Nanobody variants against a bacterial DUF3168 protein

The target was a bacterial DUF3168 domain-containing protein, possibly a single domain of it. Its site spanned a helix, a strand and nearby loops, offering exposed backbone, hydrophobic side chains and an acidic patch.

Target sequence: MATRQQIRASIRTLIAGFFTSAFDYRPGQLFDDELPCASTYFESGESQRDFDDDAETTAQLAIEILARTSGTPDTELDALARQVEQAIRADNTLGGLVDQVVRTGFQYDRDPESLDASLTLYFKVQYTDED

Starting binder, a 117-residue nanobody (VHH): DVQLVESGGGVVQPGGSLRLSCVASGYTSSINAMGWYRQAPGKEREKVAHIIQSGTTYYADSAKGRFTISRDESKNTVYLQMNSLRPEDTAAYYCRANDFLTGRRYWGQGTLVTVSS

Predicted starting complex, target first:
């Protein structure tokens, strides 16, 4: 059984070693000395109660990777994303905290007039919900 | 909590070298990045270099090619090797550590580097 806070903290623990900073959903202000950074947050979720059991929840979780580069943002973003995906694949139950974590999508966000770029990884998380 | 203690500062002539050390103690298991900042009199504190838990290093432009950040095997001690020192490197040098669980940033009390002829 798990809470959203426990799931976010468990994921931060798995991935923080690849980043200068790891956050929950952060404010919009950019801090140059905190890059590359990762933000871990839920987008949405749906719950249904099993017969005589606690609520079972399927949720969408995002890991947003943000980097500032001088030339090859996709190369740095892709390398960081690979480390995140490999770490989650190696522990896709978060030490038994959840039933599974599965990558479901990704999205780049690049501004050609900015040195900052992001790559967001989307995951489905299935768990017995204590929230 | 985490305590950071810097050492290795001193007075050197231009062209000289110094090696700074920062020892982290206390509850360090959630520290994912450590690094060095400096502040010269009358100036803003600026990043010099940092190292993250994976071993990747990052340098400010002013440090590239002259300074090297590294850490010991335990990952609780971080070093800054400063070569080809210039008078503009004169500053108080501070160690910083990032805690990924709490979001806190810890700072040492600083070690003074003076580069003068």
């Amino acid at each position: 059984m798990a809470t959203r806070q426990q799931i976010r903290a468990s994921i931060r623990t798995l991935i923080a070693g690849f980043f200068t900073s790891a956050f929950d959903y952060r404010p919009g202000q950019l801090f140059d000395d905190e890059l590359p950074c990762a933000s871990t947050y839920f987008e949405s979720g749906e719950s249904q109660r099993d017969f005589d059991d606690d609520a079972e929840t399927t949720a969408q979780l995002a890991i947003e990777i943000l980097a500032r580069t001088s030339g090859t943002p996709d190369t740095e973003l892709d390398a960081l994303a690979r480390q995140v995906e490999q770490a989650i694949r190696a522990d896709n139950t978060l030490g038994g905290l959840v039933d599974q974590v599965v990558r479901t999508g990704f999205q780049y966000d690049r501004d050609p007039e900015s040195l900052d770029a992001s790559l967001t990884l989307y995951f489905k998380v299935q768990y017995t919900d204590e929230d | 909590d985490v305590q950071l203690v810097e050492s290795g500062g001193g007075v050197v002539q231009p062209g000289g070298s110094l090696r700074l050390s920062c020892v982290a103690s206390g509850y360090t298991s959630s520290i994912n990045a450590m690094g060095w900042y400096r502040q010269a009199p009358g100036k803003e504190r600026e990043k010099v270099a940092h190292i993250i838990q994976s071993g990747t290093t990052y340098y400010a432009d002013s440090a590239k090619g002259r300074f090297t950040i590294s850490r010991d095997e335990s990952k609780n001690t971080v070093y800054l090797q400063m070569n080809s020192l210039r008078p503009e490197d004169t500053a108080a040098y501070y160690c910083r550590a990032n805690d990924f669980l709490t979001g806190r940033r810890y700072w040492g009390q600083g070690t003074l580097v003076t580069v003068s002829s």

Numbering is sequential along each chain and follows no antibody scheme. All structures and binding changes were predicted by computation, and none was confirmed by measurement. Each variant carried one swap and was compared with the parent sequence, meaning the best design up to that point.

1. The A33Q variant was expected to bind far more weakly than the parent sequence and was dropped. The CDR1 alanine had rested against target T20, and with glutamine no reliable binding arrangement emerged. There was probably too little room for the longer side chain.

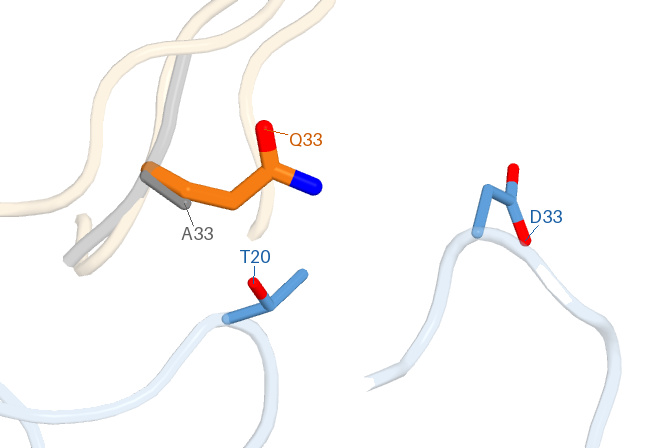
A33Q, with the old side chain in gray, the new one in orange and target residues T20 and D33 in blue. Throughout, dashed lines are the polar contacts of just the one model drawn; some don't hold up in repeat predictions, and the text doesn't count them.

2. The predicted interaction suffered with H50N, which was not kept. The CDR2 histidine had both hydrogen-bonded to target T20 and packed against it, whereas asparagine made only the bond. Losing the ring's surface apparently outweighed a new contact between binder K47 and target D33.

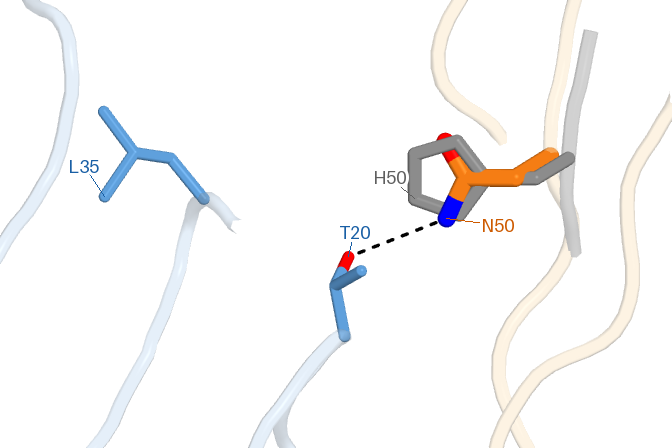
H50N beside target T20 and L35.

3. Predicted affinity went sharply down with N32R, and the swap was rejected. The CDR1 asparagine had hydrogen-bonded to the backbone of target A16, F19 and T20, while the arginine variant could not be placed with confidence. A short amide can donate and accept hydrogen bonds at close range, a role that arginine presumably could not fill.

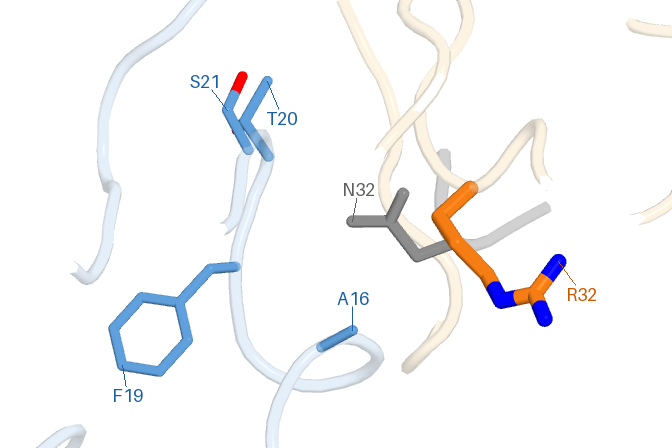
N32R with target A16, F19, T20 and S21.

4. According to the prediction, L101D bound better than the parent sequence, and it was carried forward. The CDR3 leucine had only grazed target R12 and T13. Aspartate formed a salt bridge with that arginine, suggesting that a complementary charge suited this polar part of the helix better than a loosely placed hydrophobic group.

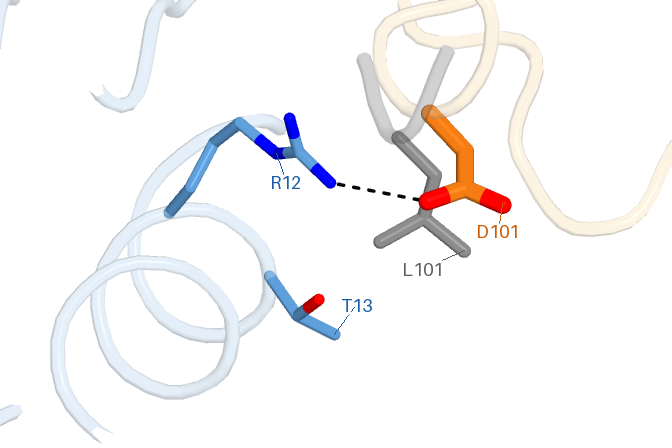
L101D beside target R12 and T13.

5. G103Q tightened the binder's modelled hold and joined L101D in the parent sequence. The CDR3 glycine had made no lasting target contact. Glutamine hydrogen-bonded to the backbone of target A22 and lay against target F23, so the gain likely came from extending the interface along the strand.

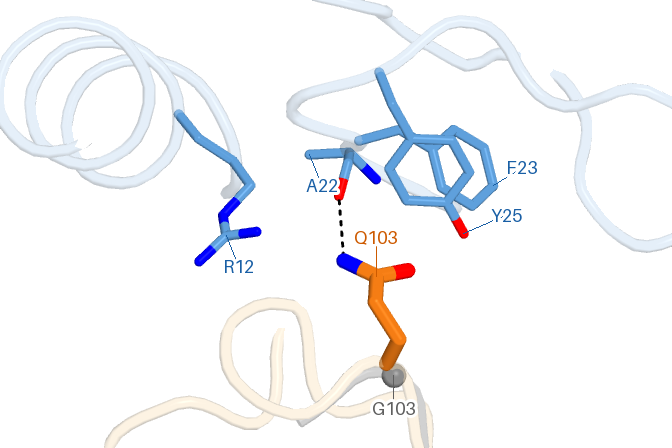
G103Q with target R12, A22, F23 and Y25.

6. Y58G greatly weakened predicted binding and was discarded. The CDR2 tyrosine had leaned on target P36, a contact that glycine lost. Binder H50 also lost its contacts with target T20, and binder Y37 its hydrogen bond to target D33, although binder K47 now touched that aspartate. The ring may have steadied the surrounding interface as well as covering the proline.

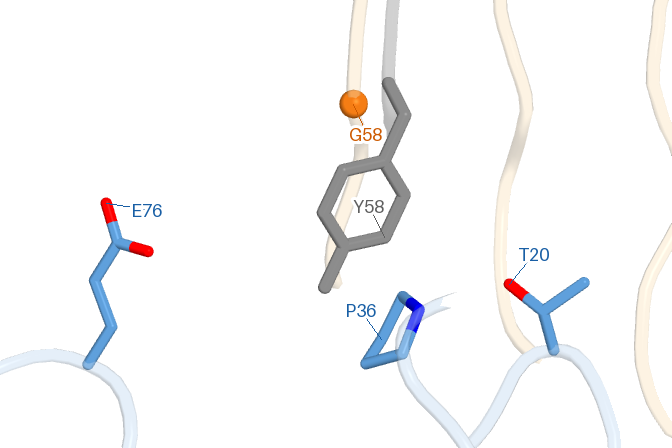
Y58G with target T20, P36 and E76.

7. The Q103R variant was expected to bind much more weakly, so glutamine stayed. Arginine still packed against target F23, but exchanged the backbone bond to target A22 for one to target Q29 and formed a salt bridge with target E34. Binder R96 lost its own bridge to E34, among other shifts. The added charge may have competed for an acid that was already paired.

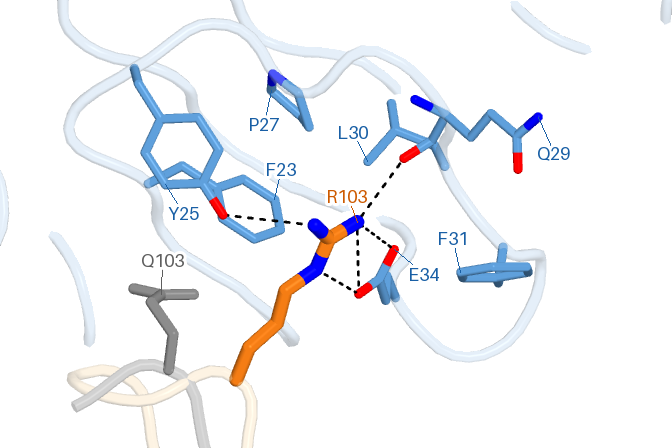
Q103R with target residues including F23, Q29 and E34.

8. The computed interaction suffered badly with I52E, which was set aside. The CDR2 isoleucine had sat against target F18, F19 and T20, and the glutamate variant gave no dependable complex. Burying an unpaired charge on this largely hydrophobic patch was the likely cost.

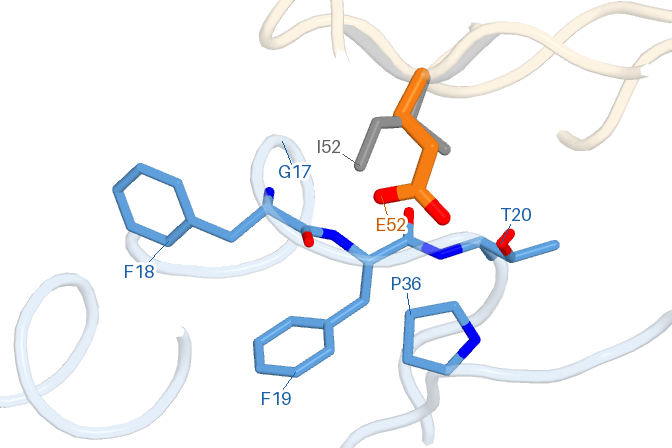
I52E laid onto the parent's pose, with target G17, F18, F19, T20 and P36.

9. I52W was predicted to bind far worse than the parent sequence and was also dropped. With tryptophan replacing the isoleucine beside target F18, F19 and T20, the binder's placement became uncertain. Hydrophobicity alone seemed insufficient, and the indole was probably too bulky.

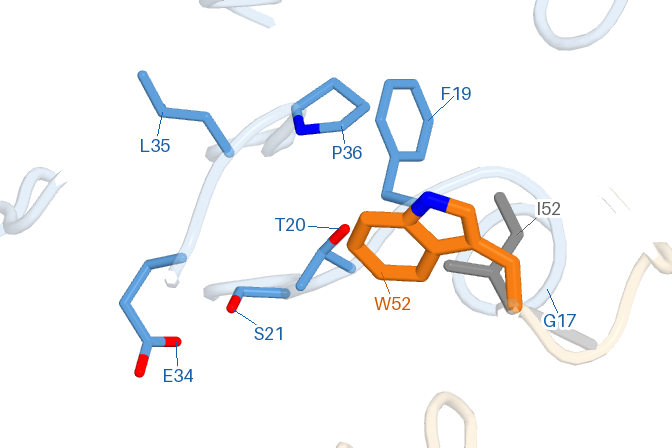
I52W laid onto the parent's pose, with target residues including G17, F19, T20 and P36.

10. R105D left the modelled hold much looser, and arginine was retained. This CDR3 residue had formed a hydrogen bond with target S21 and a salt bridge with target E34. The aspartate variant found no convincing fit, plausibly because it brought a negative charge toward the acidic patch.

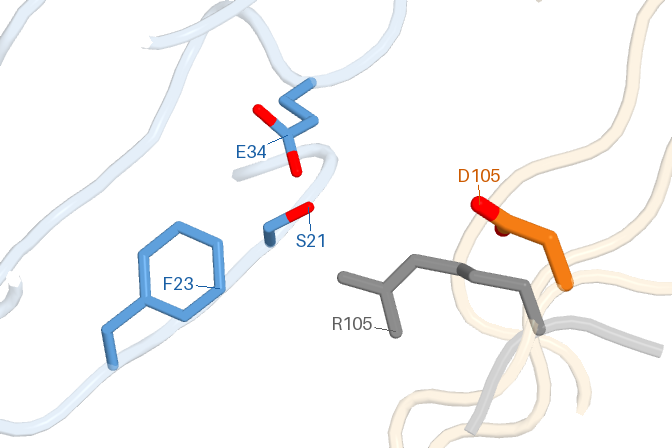
R105D with target S21, F23 and E34.

11. F100M severely weakened predicted binding and was rejected. The CDR3 phenylalanine had covered target T13 and A16 while its backbone bonded to target R12, but methionine kept only the A16 contact. Binder D101 lost its salt bridge, binder Q103 its hydrogen bond and binder N32 its packing. The rigid ring may have helped position these neighbours.

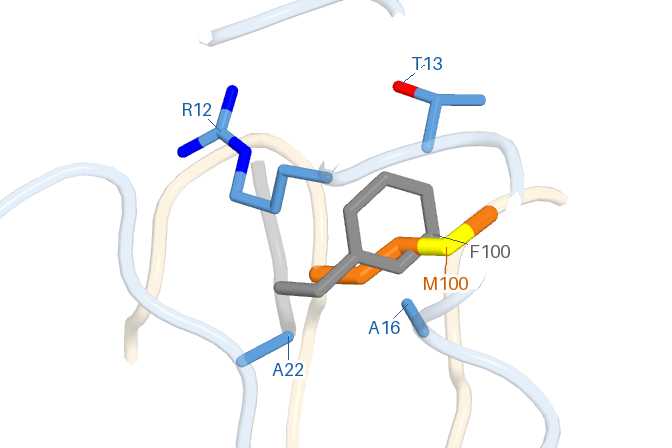
F100M with target R12, T13, A16 and A22.

12. Computed affinity fell steeply with N32P, which was not kept. No trustworthy arrangement replaced the one in which asparagine bonded to the backbone of target A16, F19 and T20. Proline's side chain cannot make those bonds, and its ring may also have distorted CDR1.

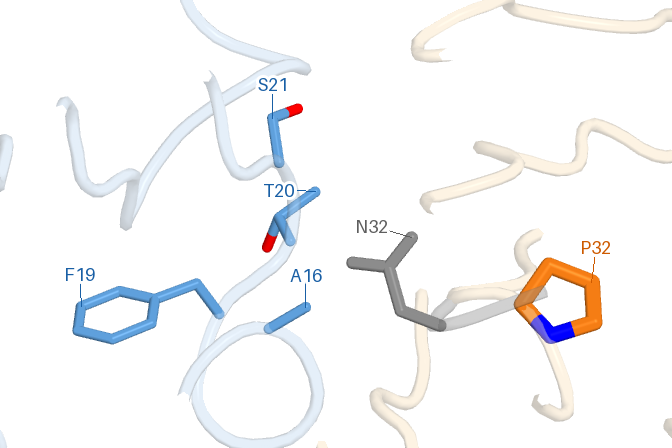
N32P with target A16, F19, T20 and S21.

13. The Q103A variant was expected to show far weaker binding and was discarded. Alanine removed the amide that had bonded to target A22 and the reach toward target F23, and the complex could not be modelled confidently. These losses did not fully explain the result, since earlier designs had tolerated glycine here.

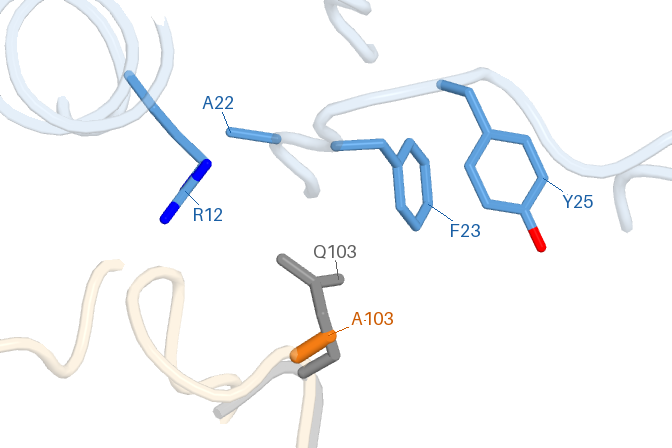
Q103A with target R12, A22, F23 and Y25.

14. The predicted interaction benefited from I52V, which entered the parent sequence. Valine kept isoleucine's packing against target F18 and F19 but gave up target T20, while binder Q53 gained a backbone-to-backbone hydrogen bond with target G17. Unlike glutamate or tryptophan, a slightly smaller aliphatic group may have let CDR2 settle closer.

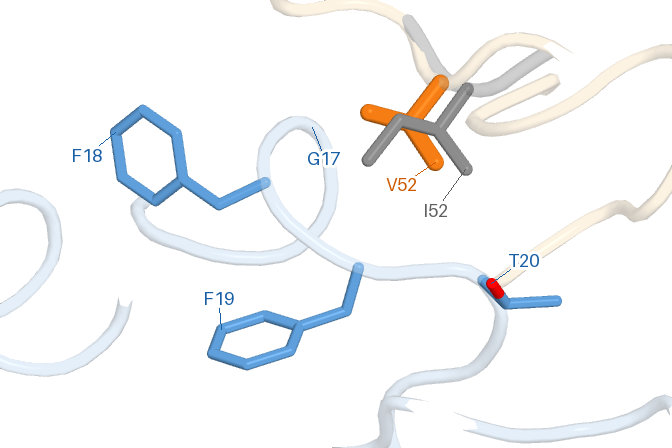
I52V with target G17, F18, F19 and T20.

15. In the prediction, N98E bound much worse than the parent sequence, so asparagine stayed. This CDR3 residue had bonded to the backbone of target T20, whereas glutamate bonded to target S21. Binder N32 lost its bond to target T20 and its packing on target A16, and binder Y37 lost its bond to target D33. The longer, charged side chain seemed to upset the central polar network.

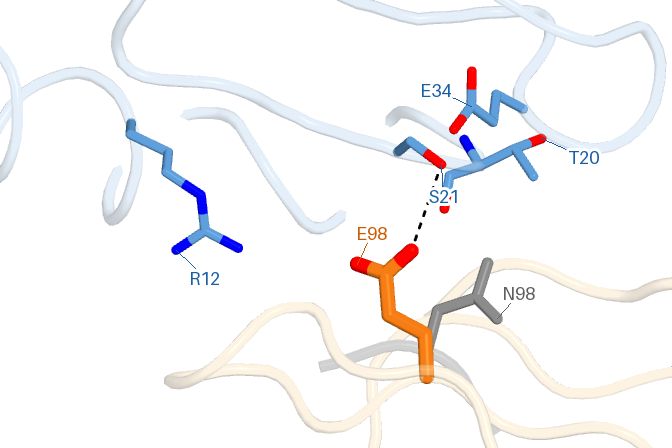
N98E with target R12, T20, S21 and E34.

16. F100P loosened the modelled hold and was dropped. Proline touched target A16 and A22 but lost phenylalanine's contacts with target R12 and T13, though binder D101 gained a hydrogen bond to the latter. As with methionine, reduced coverage of the helix was a likely cause.

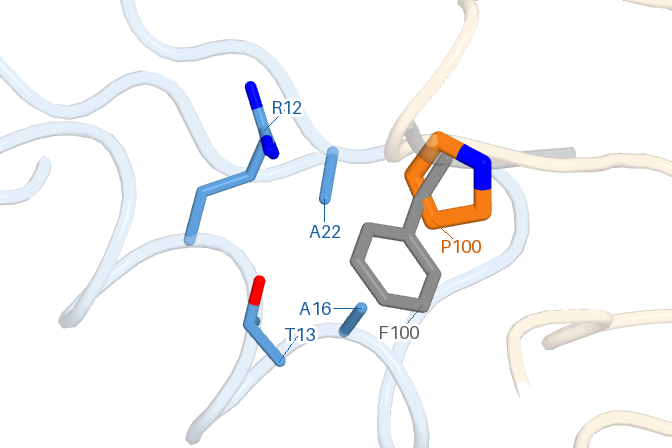
F100P with target R12, T13, A16 and A22.

17. R96T weakened predicted binding and was not adopted. The CDR3 arginine had formed salt bridges with target D33 and E34, while threonine made no persistent contact. Binder R105 picked up target D33, but binder D101 lost its bridge to target R12, and the bond from binder Q103 moved from target A22 to D24. Removing the charged anchor apparently shifted the loop.

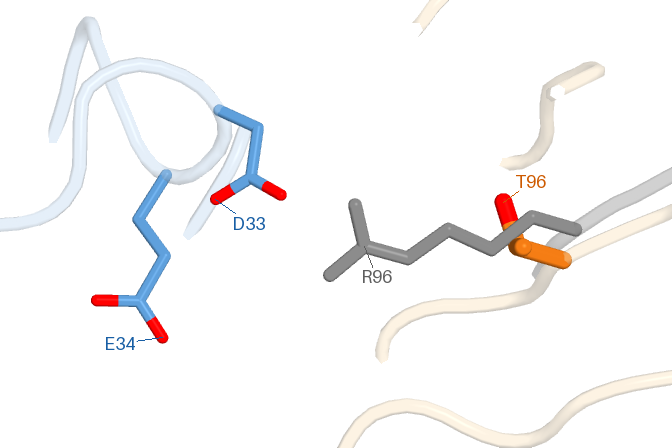
R96T beside target D33 and E34.

The best design overall was I52V/L101D/G103Q. It had a confidently modelled interface and was predicted to bind far better than the starting nanobody.

Final sequence: DVQLVESGGGVVQPGGSLRLSCVASGYTSSINAMGWYRQAPGKEREKVAHIVQSGTTYYADSAKGRFTISRDESKNTVYLQMNSLRPEDTAAYYCRANDFDTQRRYWGQGTLVTVSS

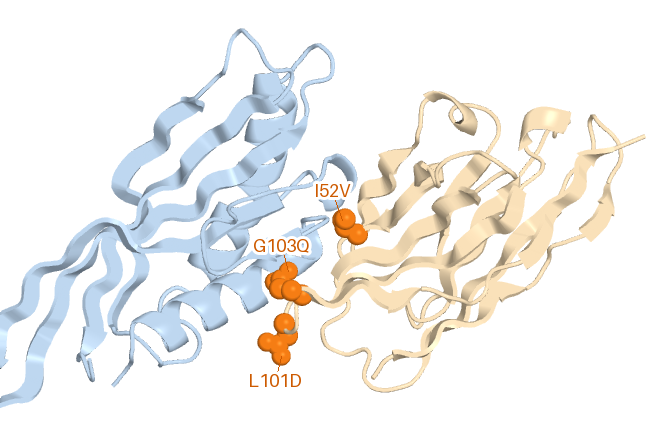
The final complex, with the target in pale blue, the binder in pale orange and the I52V/L101D/G103Q side chains as orange spheres.

At the centre of the site, around target T20, the predictions favored a close polar fit: short amides at binder N32 and N98 to bond with exposed backbone, a small residue at binder A33, and the ring of binder H50. Nearby, they favored a compact aliphatic side chain at binder position 52 against target F18 and F19, and the aromatic binder Y58 over target P36.

In CDR3, they favored a ring at binder F100 across the target helix, glutamine at binder position 103 along the strand, and matched charges, with binder D101 facing target R12 and binder R96 and R105 facing the acidic target D33 and E34. They argued against extra bulk at binder positions 32, 33 and 52, acids at 52, 98 and 105, proline at 32 and 100, arginine or alanine at 103, and removal of the aromatic rings or the paired arginines.